# Editing an antibody against an Actinomadura DUF4254 protein

The target is a DUF4254 domain-containing protein from an unclassified Actinomadura. The site comprises two helices, which mix nonpolar and charged side chains, and the acidic loop between them.

Target sequence: MGNPPTTGLTAETRELLTLIRDALDLPYAATPDGHERRKLLRNDNATRVVATLERVLEDETDLAIEVRVLRTILATDPVDYVTKDGEAGR

The binder is an antibody Fv, starting as: VH: EVQLQQSGPELVKPGASVKISCKASGYISTIRRLNWVKQSPEKSLEWIGEMYIRTRYTTYNQNFKAKATLTVDQSSSTAYMQLKSLTSEDSAVYYCARIRRLKKGVKRTAMDVWGTGTTVTVSS VL: DIQMTQSPASLSASVGATVTITCRTSENIKNYLAWYQQRQGKSPQLLVYAASYLADGVPSRFSGSGSGTQYSLKINSLQSEDVARYYCQHSVLYPFTFGGGTQLEIK

Backbone model:
Amino acid sequence: MGNPPTTGLTAETRELLTLIRDALDLPYAATPDGHERRKLLRNDNATRVVATLERVLEDETDLAIEVRVLRTILATDPVDYVTKDGEAGR
Amino acid sequence: EVQLQQSGPELVKPGASVKISCKASGYISTIRRLNWVKQSPEKSLEWIGEMYIRTRYTTYNQNFKAKATLTVDQSSSTAYMQLKSLTSEDSAVYYCARIRRLKKGVKRTAMDVWGTGTTVTVSS
Amino acid sequence: DIQMTQSPASLSASVGATVTITCRTSENIKNYLAWYQQRQGKSPQLLVYAASYLADGVPSRFSGSGSGTQYSLKINSLQSEDVARYYCQHSVLYPFTFGGGTQLEIK
């Protein structure tokens, strides 16, 4: 009769890591113009993620707040290119 | 102790641009996050944007994205804000300010050092 | 954007009085609130951070309180040098916003 397993990430930590993954792993574009937009958006998102990590690591901010900050920032600059349905990366 | 010295007053014509400087005592790289604030009689204090000095990442208030550009020159320990396409509504006092966490274990930041202020007057 | 409603817009009180300035927010800002003092012709100066922590060098007659959507700055034993404009400000989400300010005068 063993102890229950310890839980993994906290809910806030998991949510933050999910946002970071989704901000960087953008869907593939259907067109060359879309590919260029995807590149630019991914670069912008990377700088947003670095800023979030600096606040978490250096300012010790509340993770729930940082989830909301990042979600809000990403919502103002969403994927705006036509995506390629079902295709793996090129 | 960080001090932020801003450039002097500017009198400019509509349609022109102005570049306001904010010089940090010591190395500006000791400032992680630098903010800019507009003070006008009509709208009191408005946050313009923030730059993370090390990475140059900048977040703008939507109302100022088309108006303001934030830059930094680390060799001169000076941050800049350029305002373009000036109108009378841009007449204001502009401040730079350091935002930081002031106490370990307190997860909140505040603007603890403010620049000396730069008055911009746009005349016809 | 988070709205910061500061009241009163102006107030006048005698030296020695106790005054309270209030800041209401359109949503819970979780104590990401600062108070600033600006004397005429000067830059703003930090008084209170994290809703209730006094910045270094600020007299103990100043105090901040509140939580959630309502915050207050209290000045006990009002002094003549306290004549200034006072602002609340949140830093919980972008954009950061300020209250409209409160002008304090001595009568």

Numbering is sequential along each chain. Every structure here, and every rise or fall in binding, is computed rather than measured. Each trial is compared with the parent sequence, the best design so far.

## Heavy-chain Y52→D and Y57→W

Imagine a binder differing from the parent sequence only by heavy-chain Y52→D and Y57→W. How does its affinity compare? It is predicted to be far lower.

In CDR-H2, Y52 rests on target A51 and hydrogen-bonds to target R55, while Y57 covers target T47, R48 and A51. The variant cannot be placed reliably. Aspartate may offer too little packing surface, or tryptophan too much bulk.

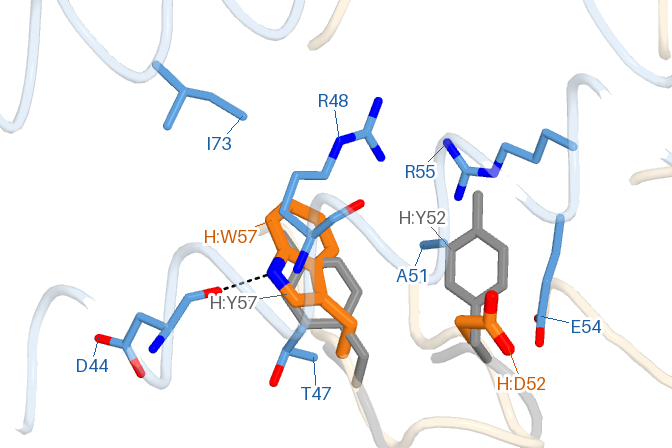
Heavy-chain Y52→D and Y57→W near target R48, A51 and R55, with old side chains gray, new ones orange and target residues blue. Each close-up shows one of several predicted models, with close polar atoms joined by dashes; the text follows the consensus of the predictions, so the two can differ.

## Heavy-chain R32→K and T55→S

Is heavy-chain R32→K with T55→S an upgrade? No, a predicted downgrade.

R32, in CDR-H1, leans on target E58 and forms a salt bridge with target D59; T55 only grazes the first helix. No dependable pose emerges. Lysine keeps the charge, so arginine's broad, forked tip may matter, although the serine could share responsibility.

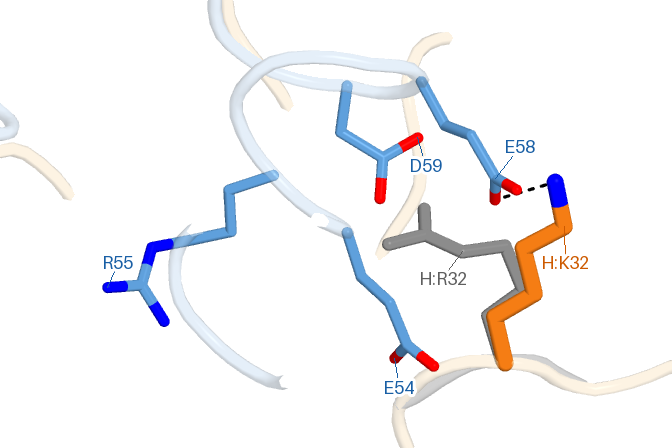
Heavy-chain R32→K beside target E58 and D59.

## Heavy-chain Y52→E and R101→T

Do heavy-chain Y52→E and R101→T make a weaker binder? Yes, far weaker by prediction.

Besides the tyrosine ring, this removes a CDR-H3 arginine that pairs with target E60 and hydrogen-bonds to the backbone of target E58. The new contacts are uncertain, but a more negative binder plausibly suits this acidic stretch poorly.

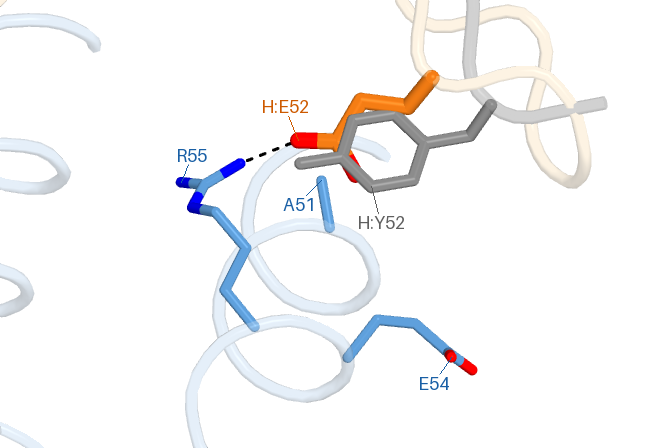
Heavy-chain Y52→E near target A51, E54 and R55.

## Heavy-chain Y52→H, R54→Q, G105→Y; light-chain Y32→V

Are these four edits affinity-enhancing, affinity-reducing or neutral? As modelled, strongly reducing.

Heavy-chain Y52 goes, as does the charge pairing heavy-chain R54 with target E54, and a bulky ring replaces a glycine near target E60. Light-chain valine lacks the hydroxyl Y32 can offer the backbone of target D62. Without a trustworthy pose, the costliest change is unclear.

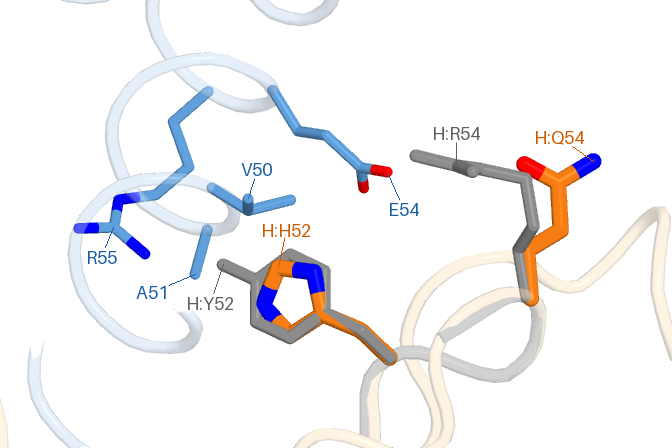
Heavy-chain Y52→H and R54→Q overlaid on the parent pose, near target A51, E54 and R55.

## Heavy-chain K107→Y; light-chain Y32→S

Could you say whether heavy-chain K107→Y with light-chain Y32→S favors binding? It is computed to be very unfavorable.

K107 lies along target E60 and T61, and Y32 touches target D62 and I65. The variant finds no convincing placement. Removing a positive charge and an aromatic ring probably loosens the hold around the acidic loop.

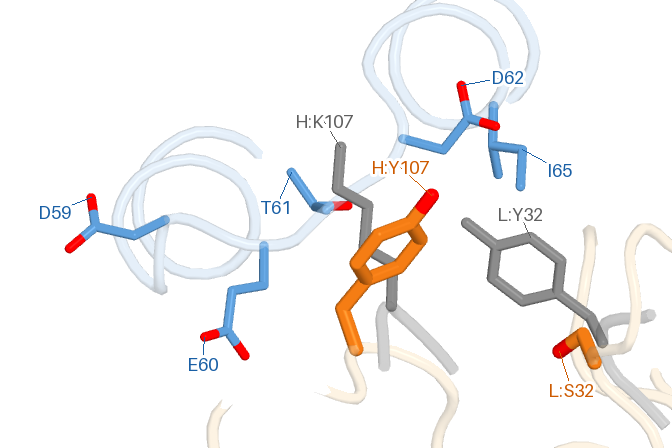
Heavy-chain K107→Y and light-chain Y32→S around target E60, T61, D62 and I65.

## Heavy-chain T55→V and Y57→F

If the budget covers only improvements, do heavy-chain T55→V and Y57→F qualify? They do; predicted binding goes up.

Threonine only brushes target V50, whereas the similarly shaped but nonpolar valine settles against it. Phenylalanine keeps target T47, R48 and A51 and adds I73, while heavy-chain Y52 gains packing against target R55. Each edit removes a hydroxyl, suggesting that this patch prefers hydrophobic partners. Both carry forward.

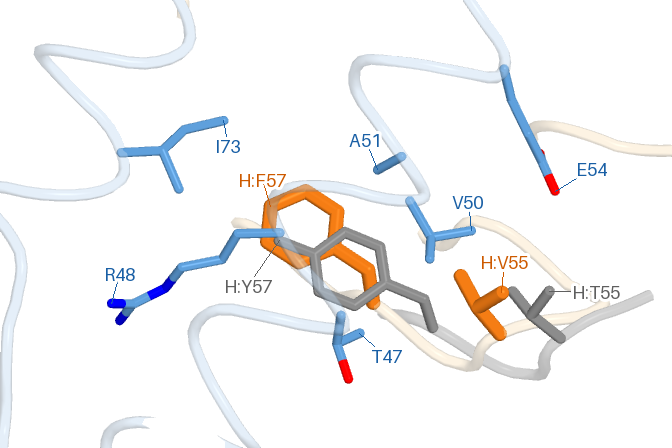
Heavy-chain T55→V and Y57→F near target T47, V50, A51 and I73.

## Heavy-chain K104→R; light-chain L93→D

Suppose we change only heavy-chain K104→R and light-chain L93→D. Where does affinity go? It is predicted to rise.

In CDR-L3, leucine merely rests on target R68. Aspartate forms a salt bridge with that arginine, hydrogen-bonds to target T72 and touches target V69. Elsewhere, heavy-chain R32 gains a salt bridge to target E58, and light-chain Y32 loses its bond to target D62. Neither residue at heavy-chain 104 holds a lasting contact, so aspartate is the likelier contributor, though it is not tested alone. Both edits are kept.

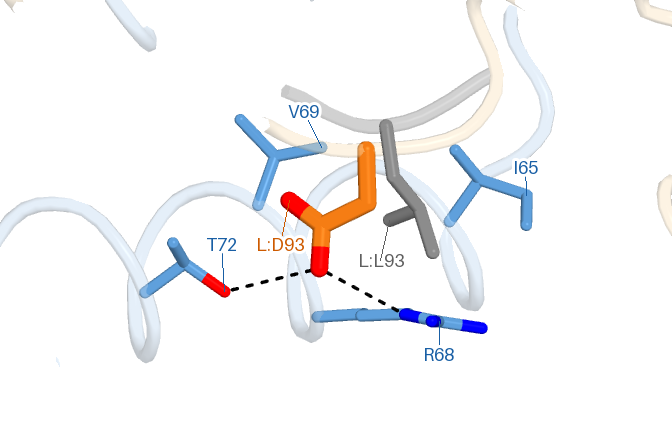
Light-chain L93→D beside target R68, V69 and T72.

## Heavy-chain R32→N; light-chain D93→H

Is heavy-chain R32→N with light-chain D93→H an upgrade? No, a large computed downgrade.

Each edit removes a salt-bridge partner, R32 for target E58 and D93 for target R68. The resulting pose is unresolved, but neutral asparagine and mostly neutral histidine presumably cannot replace those attractions.

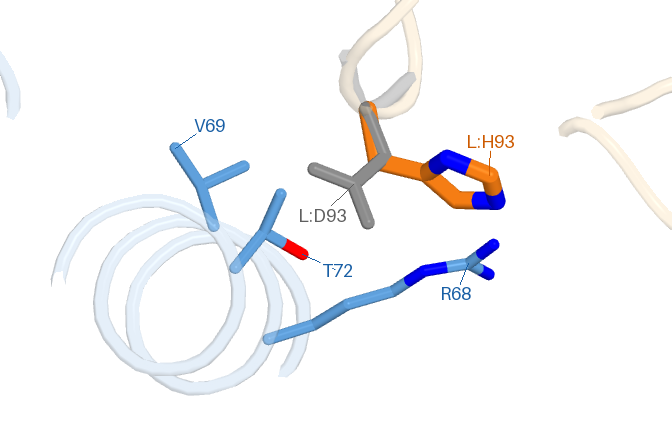
Light-chain D93→H overlaid on the parent pose, near target R68, V69 and T72.

## Heavy-chain L102→K, V106→I, R108→G; light-chain F96→Y

Does this set weaken the binder? No, it is predicted to bind more strongly.

None of the old residues touches the target consistently. Heavy-chain K102 now lies against target E58, D59 and E60, where a positive charge should be welcome. Heavy-chain I106 and G108 only skim target E60, and light-chain Y96 skims target R55. Light-chain Y32 regains its bond to target D62, while heavy-chain R32 loses its bridge to target E58. Lysine offers the clearest explanation, but the effects are not separated. All four edits join the parent sequence.

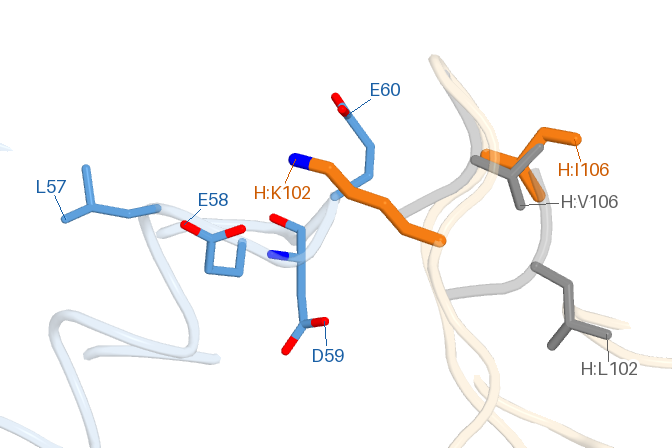
Heavy-chain L102→K and V106→I near target E58, D59 and E60, with the old binder overlaid on the new pose.

## Heavy-chain R32→K, R33→M, G105→M; light-chain Y96→W

How would you classify this group: enhancing, reducing or neutral? It reduces modelled affinity.

Heavy-chain K32 keeps its salt bridge to target D59, but M33 cannot make the one R33 does. Light-chain W96 loses a faint touch on target R55, and heavy-chain Y52 its hydrogen bond there. Heavy-chain M105 adds packing on target D59 and a backbone hydrogen bond with target E60, apparently too little to compensate.

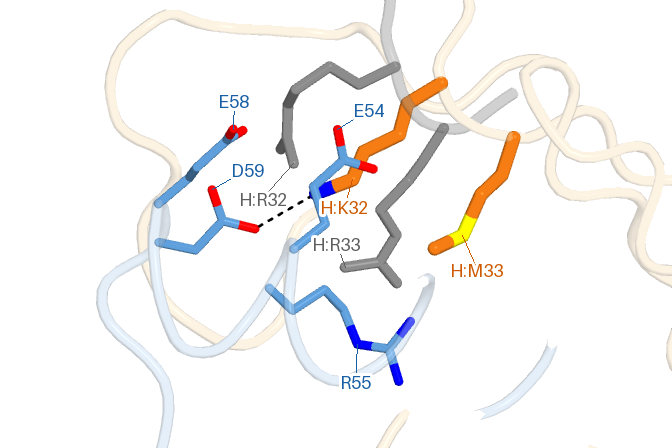
Heavy-chain R32→K and R33→M near target R55, E58 and D59.

## Heavy-chain G108→A; light-chain Y96→W

Would you call heavy-chain G108→A with light-chain Y96→W favorable? The prediction is unfavorable.

Only glancing contacts, with target E60 and R55, vanish directly. However, light-chain Y32 also loses its hydrogen bonds to target T61 and D62. The larger side chains may disturb neighboring loops, though the contacts do not show how.

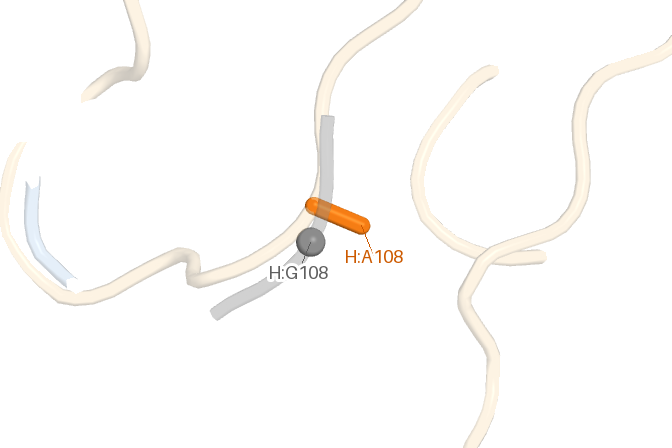
Heavy-chain G108→A, with no target residue close enough to draw.

## Heavy-chain R54→K, F57→H, I106→L; light-chain E27→D

Do these four edits earn a place on a budget reserved for gains? No, expected binding drops steeply.

Heavy-chain R54 and I106 hardly reach the target, and the variant's placement is doubtful. Polar histidine may fit poorly where heavy-chain F57 meets target A51 and I73. The shorter aspartate may also miss the salt bridge from light-chain E27 to target R68.

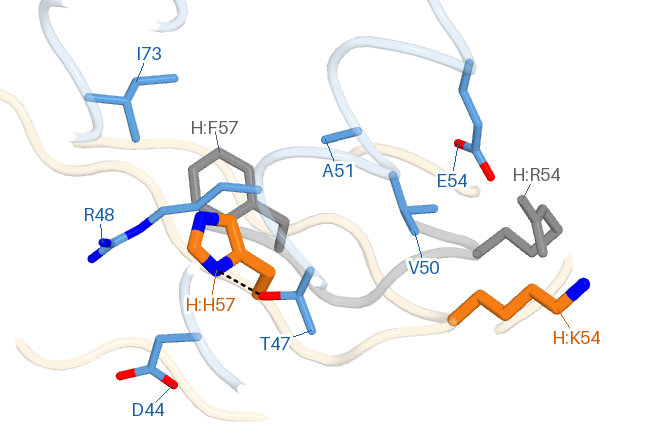
Heavy-chain F57→H and R54→K near target R48, A51, E54 and I73.

## Heavy-chain Y52→R, R54→T, K107→G; light-chain Y32→R

Picture the parent sequence with just these edits. How does affinity compare? It is computed to be much lower.

The binder shifts. Heavy-chain R52 finds a salt bridge with target E66 but sits near the like-charged target R55, tyrosine's hydrogen-bond partner. Heavy-chain T54 stays marginal. Heavy-chain G107 and light-chain R32 let go of the target's loop, a loss the new bridge seemingly cannot offset.

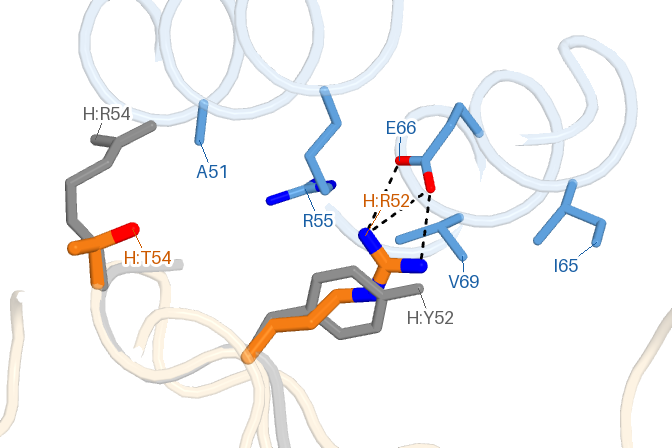
Heavy-chain Y52→R and R54→T near target R55, E66 and V69, with the old binder overlaid on the new pose.

## Heavy-chain G105→L; light-chain D93→S

Is heavy-chain G105→L with light-chain D93→S a step up? No, a long step down in the prediction.

Serine might still hydrogen-bond to target T72, but it lacks aspartate's charge for target R68. Leucine may also constrain CDR-H3 near target E60. Both ideas are tentative, since no reliable structure results.

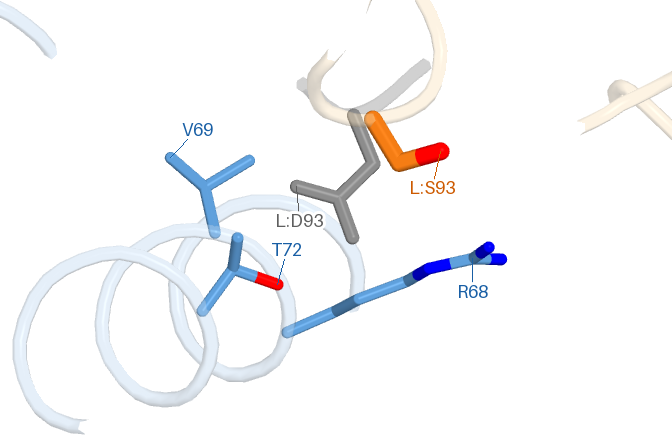
Light-chain D93→S overlaid on the parent pose, near target R68, V69 and T72.

## Light-chain D93→P and Y96→I

Do light-chain D93→P and Y96→I weaken binding? Yes, greatly, as modelled.

Proline gives up aspartate's bonds to target R68 and T72 and touches target R55 instead, while isoleucine loses tyrosine's slight contact there. Heavy-chain F57 leaves target I73, and heavy-chain K65 loses its salt bridge with target D77. The hold along the second helix appears to slip.

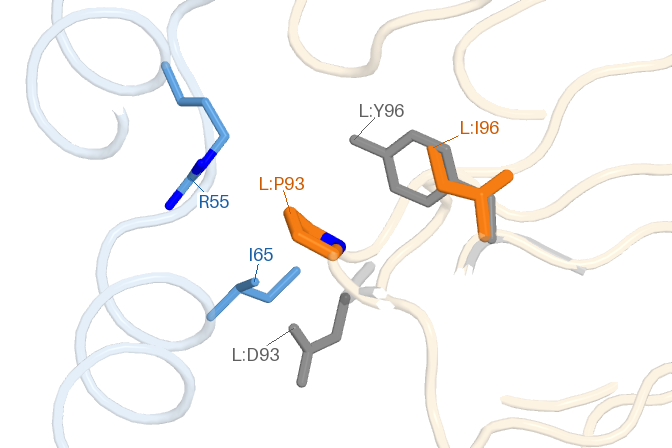
Light-chain D93→P and Y96→I near target R55 and I65, with the old binder overlaid on the new pose.

## Heavy-chain R33→H; light-chain Y94→L

Does heavy-chain R33→H with light-chain Y94→L enhance, reduce or preserve affinity? It is predicted to reduce it.

Histidine trades the salt bridge with target D59 for a hydrogen bond to target E54. Leucine keeps tyrosine's packing on target V69 and I73 but cannot make its hydrogen bond to target R55. The lost polar links seem to outweigh any relief from repulsion between heavy-chain R33 and target R55.

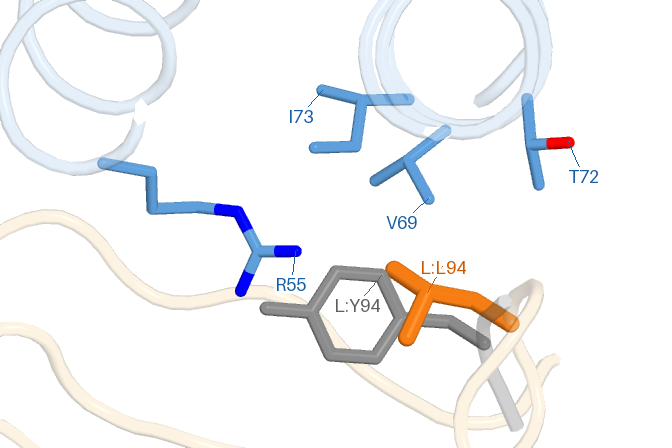
Light-chain Y94→L among target R55, V69 and I73.

## Heavy-chain R32→A, R54→N, K103→E; light-chain Y94→W

Might this combination be favorable? No, it is computed to be highly unfavorable.

The heavy chain sheds three positive charges, including R32's for target D59, and gains a negative one near target E60. Light-chain tryptophan is bulkier and lacks the hydroxyl Y94 can offer target R55. No credible pose appears, and charge mismatch is one plausible cause.

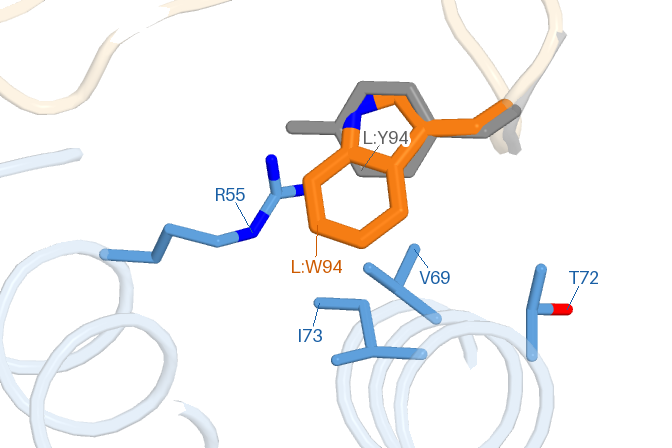
Light-chain Y94→W overlaid on the parent pose, near target R55, V69 and I73.

## Heavy-chain V55→T, K102→L, I106→V; light-chain D93→L

With funds only for better binders, does this set qualify? It does not; predicted binding falls sharply.

Each edit restores a starting residue. Heavy-chain T55 only brushes target V50, L102 leaves the acidic loop, and V106 stays peripheral. Light-chain L93 still touches target R68, but without the salt bridge or the bond to target T72. These contacts appear to matter collectively.

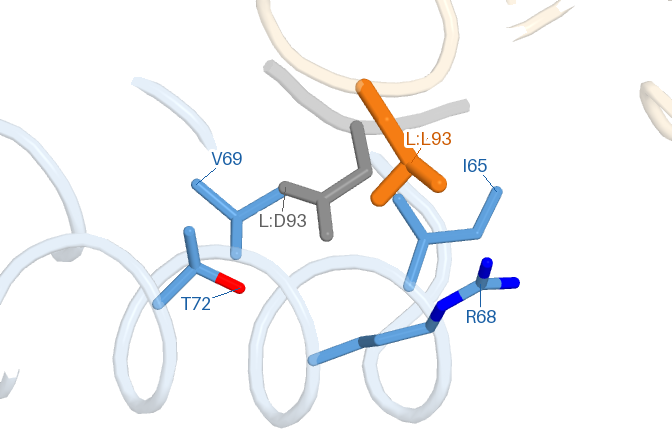
Light-chain D93→L beside target R68, V69 and T72.

## What does this target want from a binder?

The best design carries heavy-chain T55→V, Y57→F, L102→K, K104→R, V106→I and R108→G, with light-chain L93→D and F96→Y. It is predicted to bind far better than the start, through a confidently modelled interface.

Final sequence: VH: EVQLQQSGPELVKPGASVKISCKASGYISTIRRLNWVKQSPEKSLEWIGEMYIRVRFTTYNQNFKAKATLTVDQSSSTAYMQLKSLTSEDSAVYYCARIRRKKRGIKGTAMDVWGTGTTVTVSS VL: DIQMTQSPASLSASVGATVTITCRTSENIKNYLAWYQQRQGKSPQLLVYAASYLADGVPSRFSGSGSGTQYSLKINSLQSEDVARYYCQHSVDYPYTFGGGTQLEIK

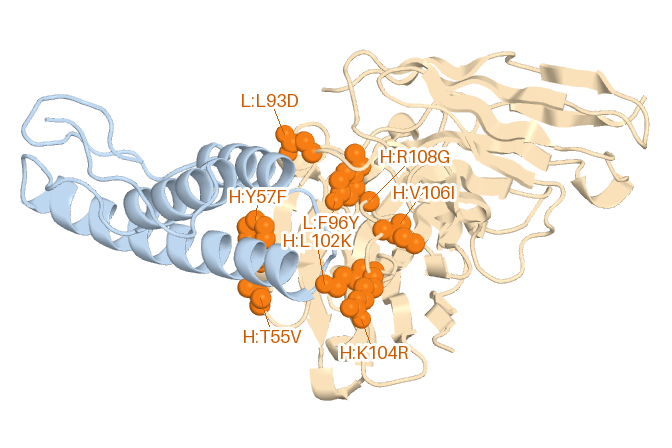
The final complex, with the target pale blue, the binder pale orange and side chains that differ from the start as orange spheres.

Every trial combines edits, so preferences at single positions are inferences. Around the target's acidic E58 to D62 stretch, the predictions favor long, positive side chains: heavy-chain R32, R33, K102 and K107. Light-chain Y32 adds hydrogen bonds there and packing against target I65.

On the helices, they favor nonpolar heavy-chain V55 and F57 over target V50, A51 and I73, and tyrosines at heavy-chain 52 and light-chain 94 that both pack and hydrogen-bond to target R55. Opposite target R68, they favor negative charge, from light-chain E27 and D93.

They disfavor stripping positive charge from residues gripping the acidic loop, replacing those three tyrosines, and neutralizing light-chain D93. The favored binder matches charge patch by patch and keeps its aromatic packing in between.